User: The target is a PIN domain nuclease from unclassified Betaproteobacteria.
Target sequence: MKVLVDTSVWSEALRRNRPLRGNHAHELAQLIEDGDAAMIGPIRQELLSGIPDISEFLRVKRSIAAFPDEPLDTEDFENGAKCFNTCRARGIQGAHTDFLICAFAMRHGMPILSVDKDFKSYARVLPITLHVIRPH
Starting minibinder: DEEEEEEIEEKIEKRLKKTRKKLKKAEKDSDSGVDDEEVKKFKFAFRVYKKFLRNHKEIKSMDDDDEDDKIKKAERKEQLNQFFFVLQMFLD

Advisor: Every structure and every effect on binding here is computed, a judgement of a predicted interface rather than a measurement.

User: Quick check on Q82M+F85M in the binder: gain, loss, or wash?

Advisor: A large predicted loss, so the starting sequence remains the working design. Both positions lie on the binder's third helix. Q82 hydrogen-bonds to the backbone of target A66 and rests against A66 and F67, while F85 nestles among target W10, A13, L14, L28, I32, S63 and F67. Methionine lacks both the amide and the flat ring, and the variant has no reliable placement on the target.

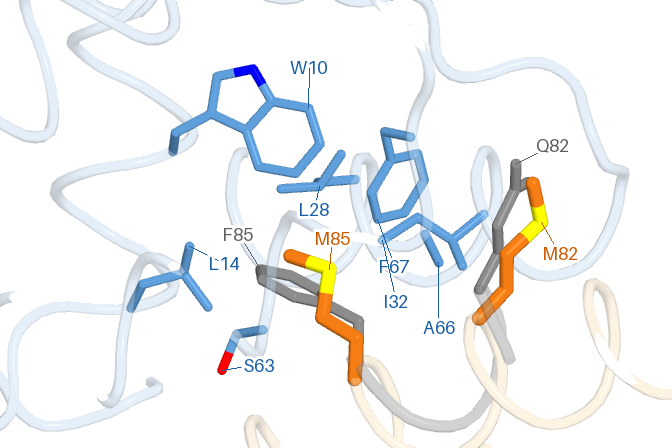
Q82M+F85M near target W10, L14, A66 and F67, with old side chains in gray, new ones in orange and target residues in blue. In every panel, a dashed line is a polar contact in that particular model; the text counts only contacts that most of the models share.

User: What verdict would you give N81P+Q82E+V86I+M89F?

Advisor: Strongly unfavourable; predicted binding goes down. Binder N81 only grazes target A66, but proline there could kink the third helix. Glutamate cannot donate Q82's hydrogen bond, and larger residues might crowd the spots where V86 meets target A29 and I32 and M89 meets target L20. With no dependable pose, these explanations stay tentative.

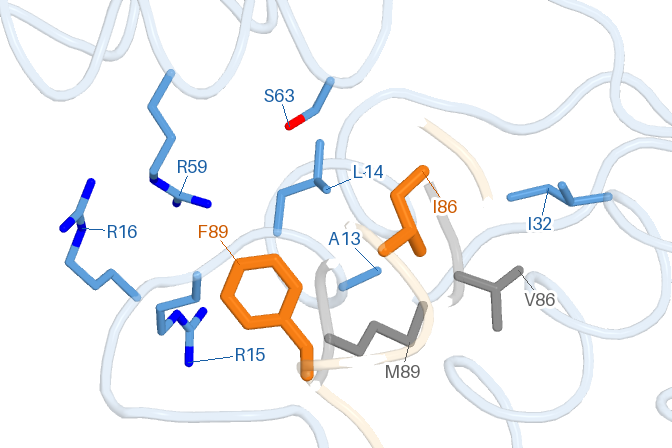
M89F and V86I with target A13, L14, I32 and S63.

User: Would F44Y+R47N+F83Y+F90V outcompete the working design?

Advisor: No, it is predicted to lose by a wide margin. On the binder's second helix, F44 lies against target L20, H26 and A29, and R47 forms a salt bridge with target E33. On the third, F83 touches target E33 and F90 target L20. Losing the charge or reshaping the aromatics could explain why no convincing complex emerges.

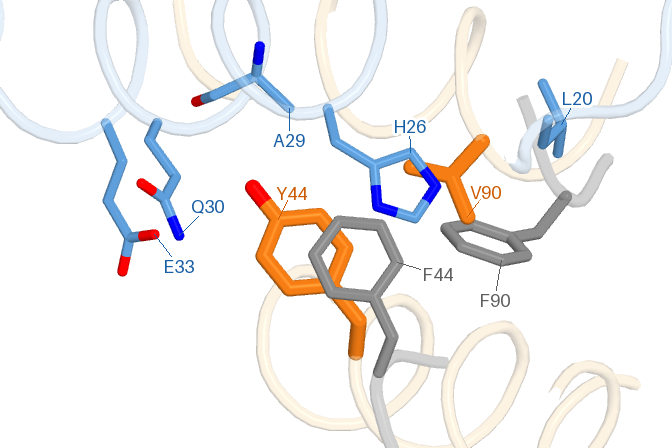
F44Y and F90V with target L20, H26, A29 and E33.

User: Q82Y by itself: gain, loss, or wash?

Advisor: A large predicted loss. This mutation alone leaves the binding pose uncertain. Tyrosine probably cannot reproduce the hydrogen bond that glutamine's slender side chain makes to the backbone of target A66.

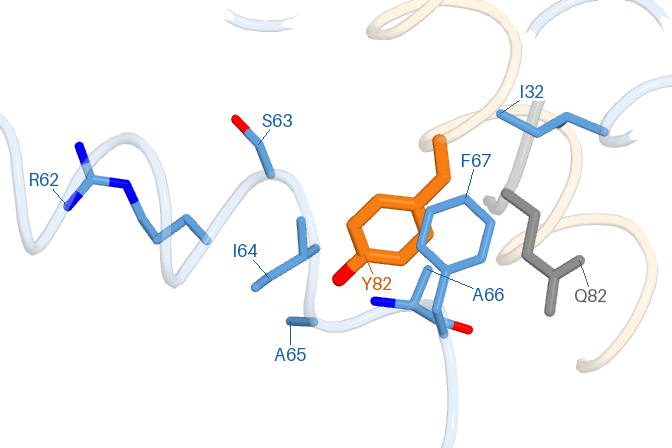
Q82Y, laid onto the earlier design's pose, with target I32, A66 and F67.

User: What is your verdict on E78V+Q82L?

Advisor: Unfavourable; modelled binding goes down. Binder E78, on the third helix, only brushes target P68. Leucine at 82 is near glutamine in size but has no hydrogen-bonding side chain, hinting that fit alone is insufficient. The pose is again unresolved, and valine's share is unknown.

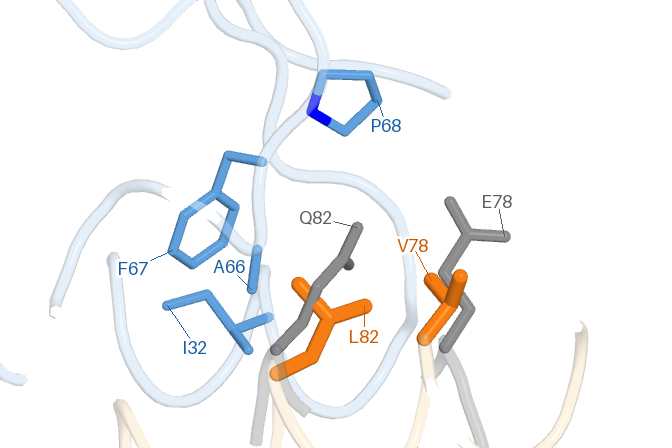
E78V+Q82L with target A66, F67 and P68.

User: Would Q82W outcompete the working design?

Advisor: No, it is expected to lose badly, with no trustworthy pose. Tryptophan has a hydrogen-bond donor, but on a bulky, rigid ring that is probably ill suited to reaching the backbone of target A66.

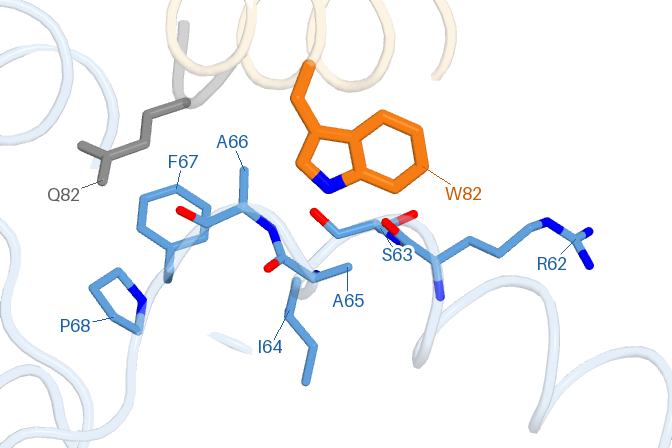
Q82W, laid onto the earlier design's pose, with target S63, A66 and F67.

User: Gain, loss, or wash for F44V+Q82D+F85M+F90L?

Advisor: A large predicted loss. The binder gives up aromatic rings facing target L20 and the hollow by target W10 and F67, and aspartate is shorter than Q82 and cannot donate its hydrogen bond. No clear docking results, and the blame cannot be divided.

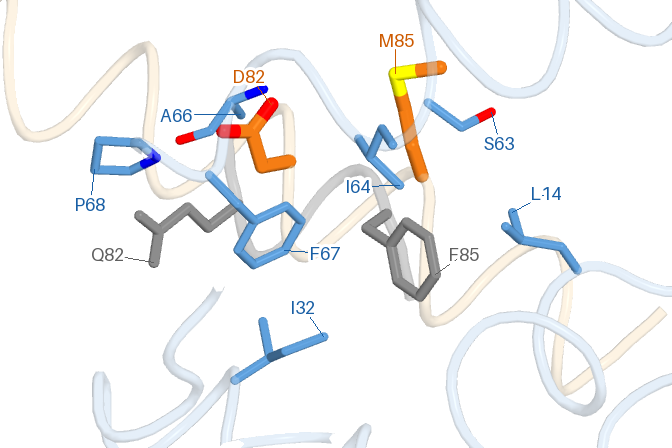
F85M and Q82D, laid onto the earlier design's pose, with target L14, I32, A66 and F67.

User: How do you judge E78M+Q82L+V86H+F90I?

Advisor: Strongly unfavourable; computed binding drops and the placement is unreliable. Besides removing binder Q82's amide, this step puts a larger, polar histidine where V86 meets the nonpolar target A29 and I32. The mutations facing target P68 and L20 may also contribute.

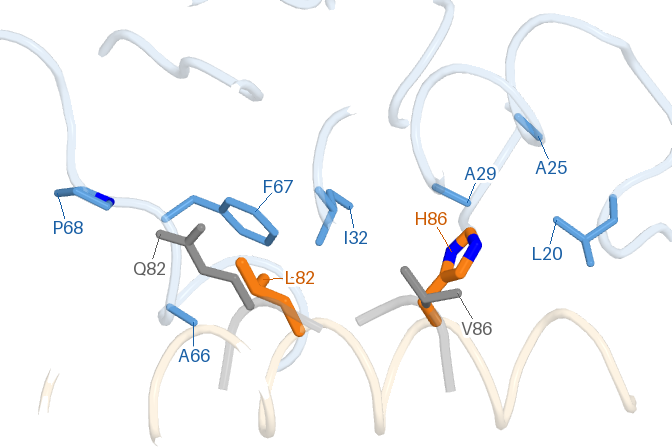
Q82L and V86H, laid onto the earlier design's pose, with target A29, I32, A66 and F67.

User: Would F85Y+Q88Y beat the working design?

Advisor: No, it is predicted to fall far behind, without a settled pose. Tyrosine at 85 would bring a hydroxyl into a largely nonpolar hollow, and its third-helix neighbour replaces the Q88 amide that hydrogen-bonds to target S63. Either could be costly.

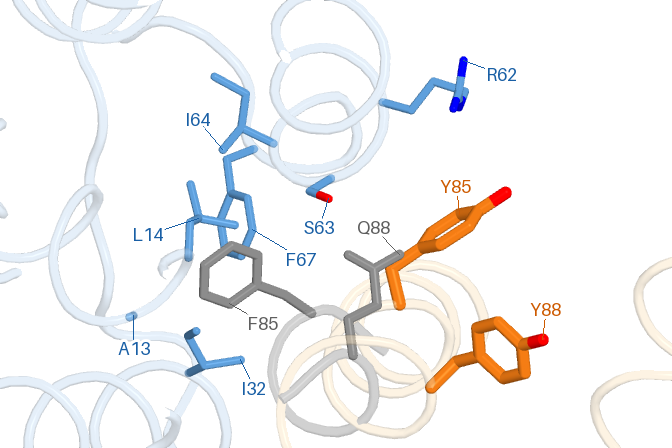
F85Y+Q88Y, laid onto the earlier design's pose, with target L14, I32, S63 and F67.

User: Quick check on E78Q: gain, loss, or wash?

Advisor: A large predicted gain, and this becomes the working design. Glutamine settles against target P68, which glutamate only skimmed, perhaps because a neutral amide is easier to place by a nonpolar ring. Binder K41, on the second helix, gains a hydrogen bond to the backbone of target L20. Meanwhile binder F44 leaves target L20, F85 leaves target L28, and Q88 loses its bond to target S63, so the contacts only partly explain the size of the gain.

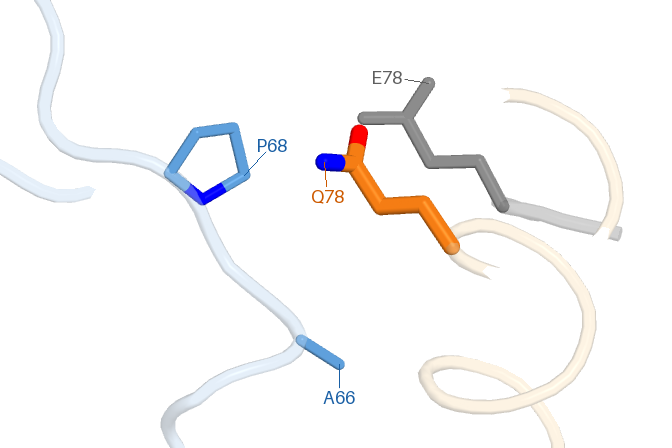
E78Q with target A66 and P68.

User: What verdict would you give V48R+F85I?

Advisor: Strongly unfavourable; predicted binding goes down. Binder V48, on the second helix, touches target E33, and arginine adds a salt bridge there and a hydrogen bond to target Q30. But isoleucine at 85 keeps only target S63 and F67, losing W10, A13, L14 and I32. The binder shifts and K41's backbone bond disappears. The new polar contacts probably cannot repay an underfilled hollow.

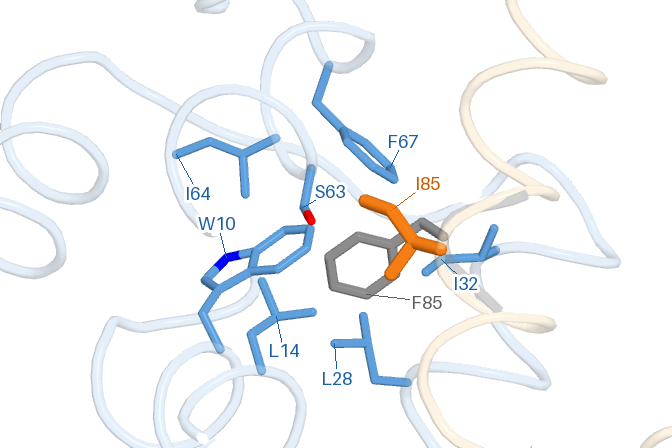
F85I with target W10, L14, I32, S63 and F67.

User: Would E37I+D92S outcompete the working design?

Advisor: Yes, it is predicted to, and both mutations carry forward. Binder E37, on the second helix, scarcely reaches target H136, and isoleucine makes no lasting contact. At the binder's tail, serine rests against target P19, whereas aspartate had no steady partner. Binder R47 also nestles against target E33. Shedding acidic side chains may help, but neither mutation is tested alone.

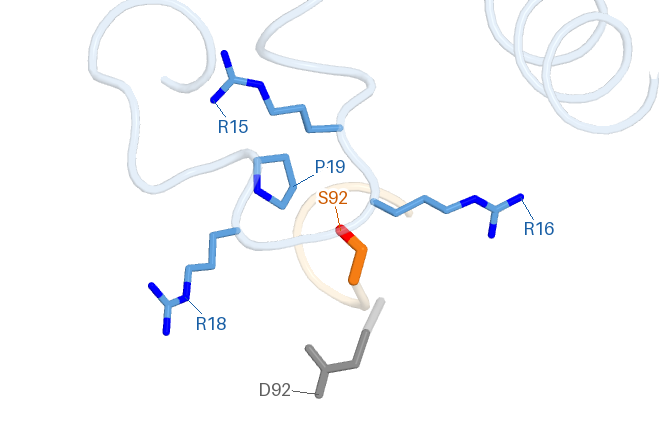
D92S with target R15, R16, R18 and P19.

User: K41R+F44Q+F83Q+V86A: gain, loss, or wash?

Advisor: A predicted loss. Binder 41 trades its bond to the backbone of target L20 for contact with target H26. Glutamine at 44 hydrogen-bonds to that histidine but gives up phenylalanine's cover of target A29, Q30 and E33. Binder 83 leaves target E33 and only grazes I32, while alanine at 86 keeps target I32 but loses A29. Thinner nonpolar packing is the likely cost.

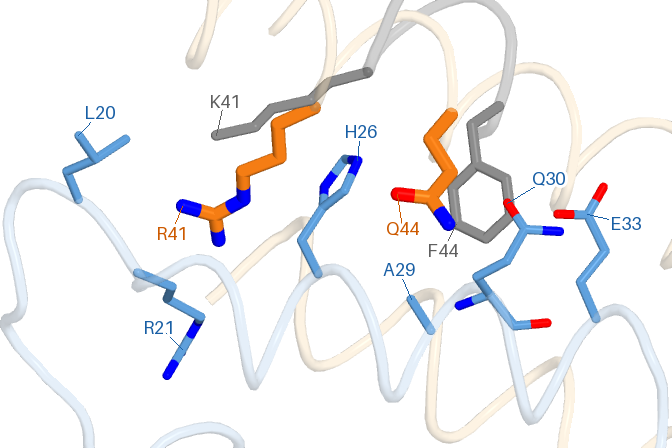
F44Q and K41R with target L20, H26, A29, Q30 and E33.

User: And your verdict on F44L?

Advisor: Favourable; modelled binding goes up, and the working design takes it. Leucine keeps the contacts with target A29, Q30 and E33 and adds H26, suggesting that its shape suits this helix face better than a ring does. Binder M89 loses target A25, and K41 now lies against target L20, though close to the like charge of target R21.

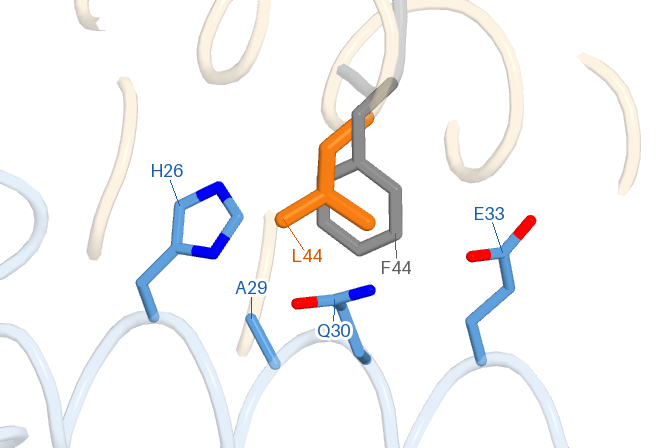
F44L with target H26, A29, Q30 and E33.

User: Would K40H outcompete the working design?

Advisor: Plausibly not; the predictions have them evenly matched, so K40 stays. This second-helix lysine just brushes target H26, whereas histidine leans on target H136. The exchange appears to add little.

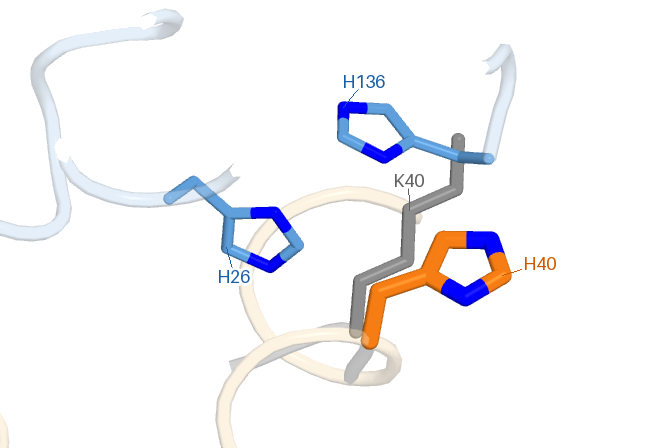
K40H with target H26 and H136.

User: Gain, loss, or wash for S30G+K40R+K41M+N55A?

Advisor: A predicted gain, and all four join the working design. Arginine at 40 hydrogen-bonds to target N23 and the backbone of target R21, and lies against target H26 and H136. Methionine at 41 touches target L20 and R21 without lysine's repelling charge. Binder D35, in a loop, now forms a salt bridge with target R21, and binder I37 contacts it too. Binder 30, in a loop, and 55, on the second helix, have no steady target contact before or after. The network around target R21 probably explains the gain, though no single mutation can be credited.

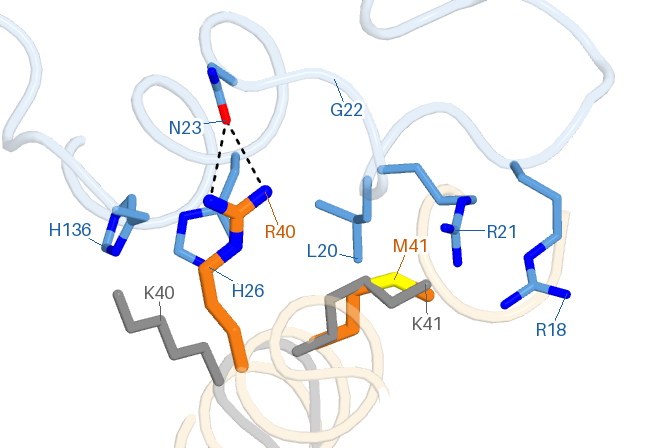
K40R and K41M with target L20, R21, N23, H26 and H136.

User: What verdict would you give M41Q+V48Y+Q82R+F85M?

Advisor: Strongly unfavourable; predicted binding goes down, and the working design stands. Glutamine at 41 lets go of target L20 and R21. Arginine at 82 abandons the bond to target A66 for contacts with target I32, E33 and G35, and methionine at 85 loses target W10, A13, L14 and S63. Tyrosine at 48 gains a hydrogen bond to target E33, but the binder shifts, breaking its D35 salt bridge and R40's bond to target N23. Several anchors seem to go at once.

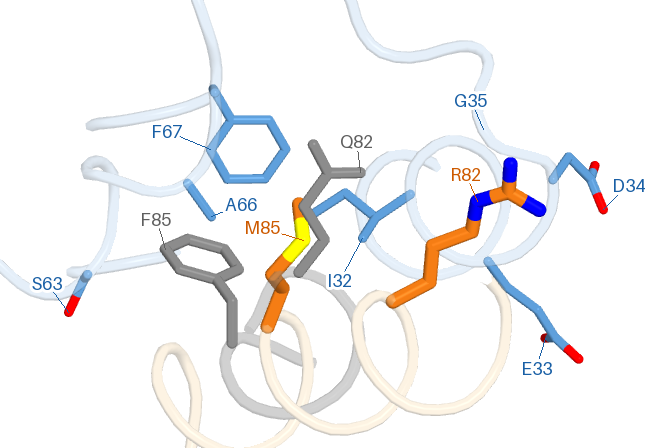
F85M and Q82R with target I32, E33, G35, A66 and F67.

User: Which design comes out best, and what does this target want?

Advisor: The best carries S30G+E37I+K40R+K41M+F44L+N55A+E78Q+D92S. Its modelled interface is confident, and it is predicted to bind far better than the start.
Final sequence: DEEEEEEIEEKIEKRLKKTRKKLKKAEKDGDSGVDDIEVRMFKLAFRVYKKFLRAHKEIKSMDDDDEDDKIKKAERKQQLNQFFFVLQMFLS

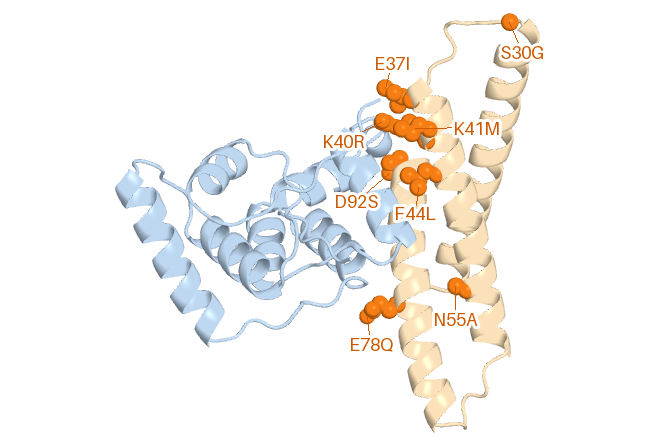
The whole final complex, with the target pale blue, the binder pale orange and the side chains that differ from the start as orange spheres.

On the binder's third helix, the predictions favor glutamine at 82 for the backbone of target A66, phenylalanine at 85 for the hollow by target W10, L14, I32 and F67, and neutral glutamine at 78 beside target P68. Nonpolar V86, M89 and F90 cover target A29, I32 and L20.

On the second helix, they favor leucine at 44 against target H26, A29 and Q30, with positive R47 and K51 paired to target E33. Around target R21 and N23, they favor the combination of acidic D35, hydrogen-bonding R40 and nonpolar I37 and M41.

They disfavor replacing binder Q82 or F85: every such variant is predicted to bind worse, though only the aromatic replacements at 82 are tested alone. They also argue against trading nonpolar packing for extra polar contacts and, more tentatively, against a positive charge at binder 41 beside target R21.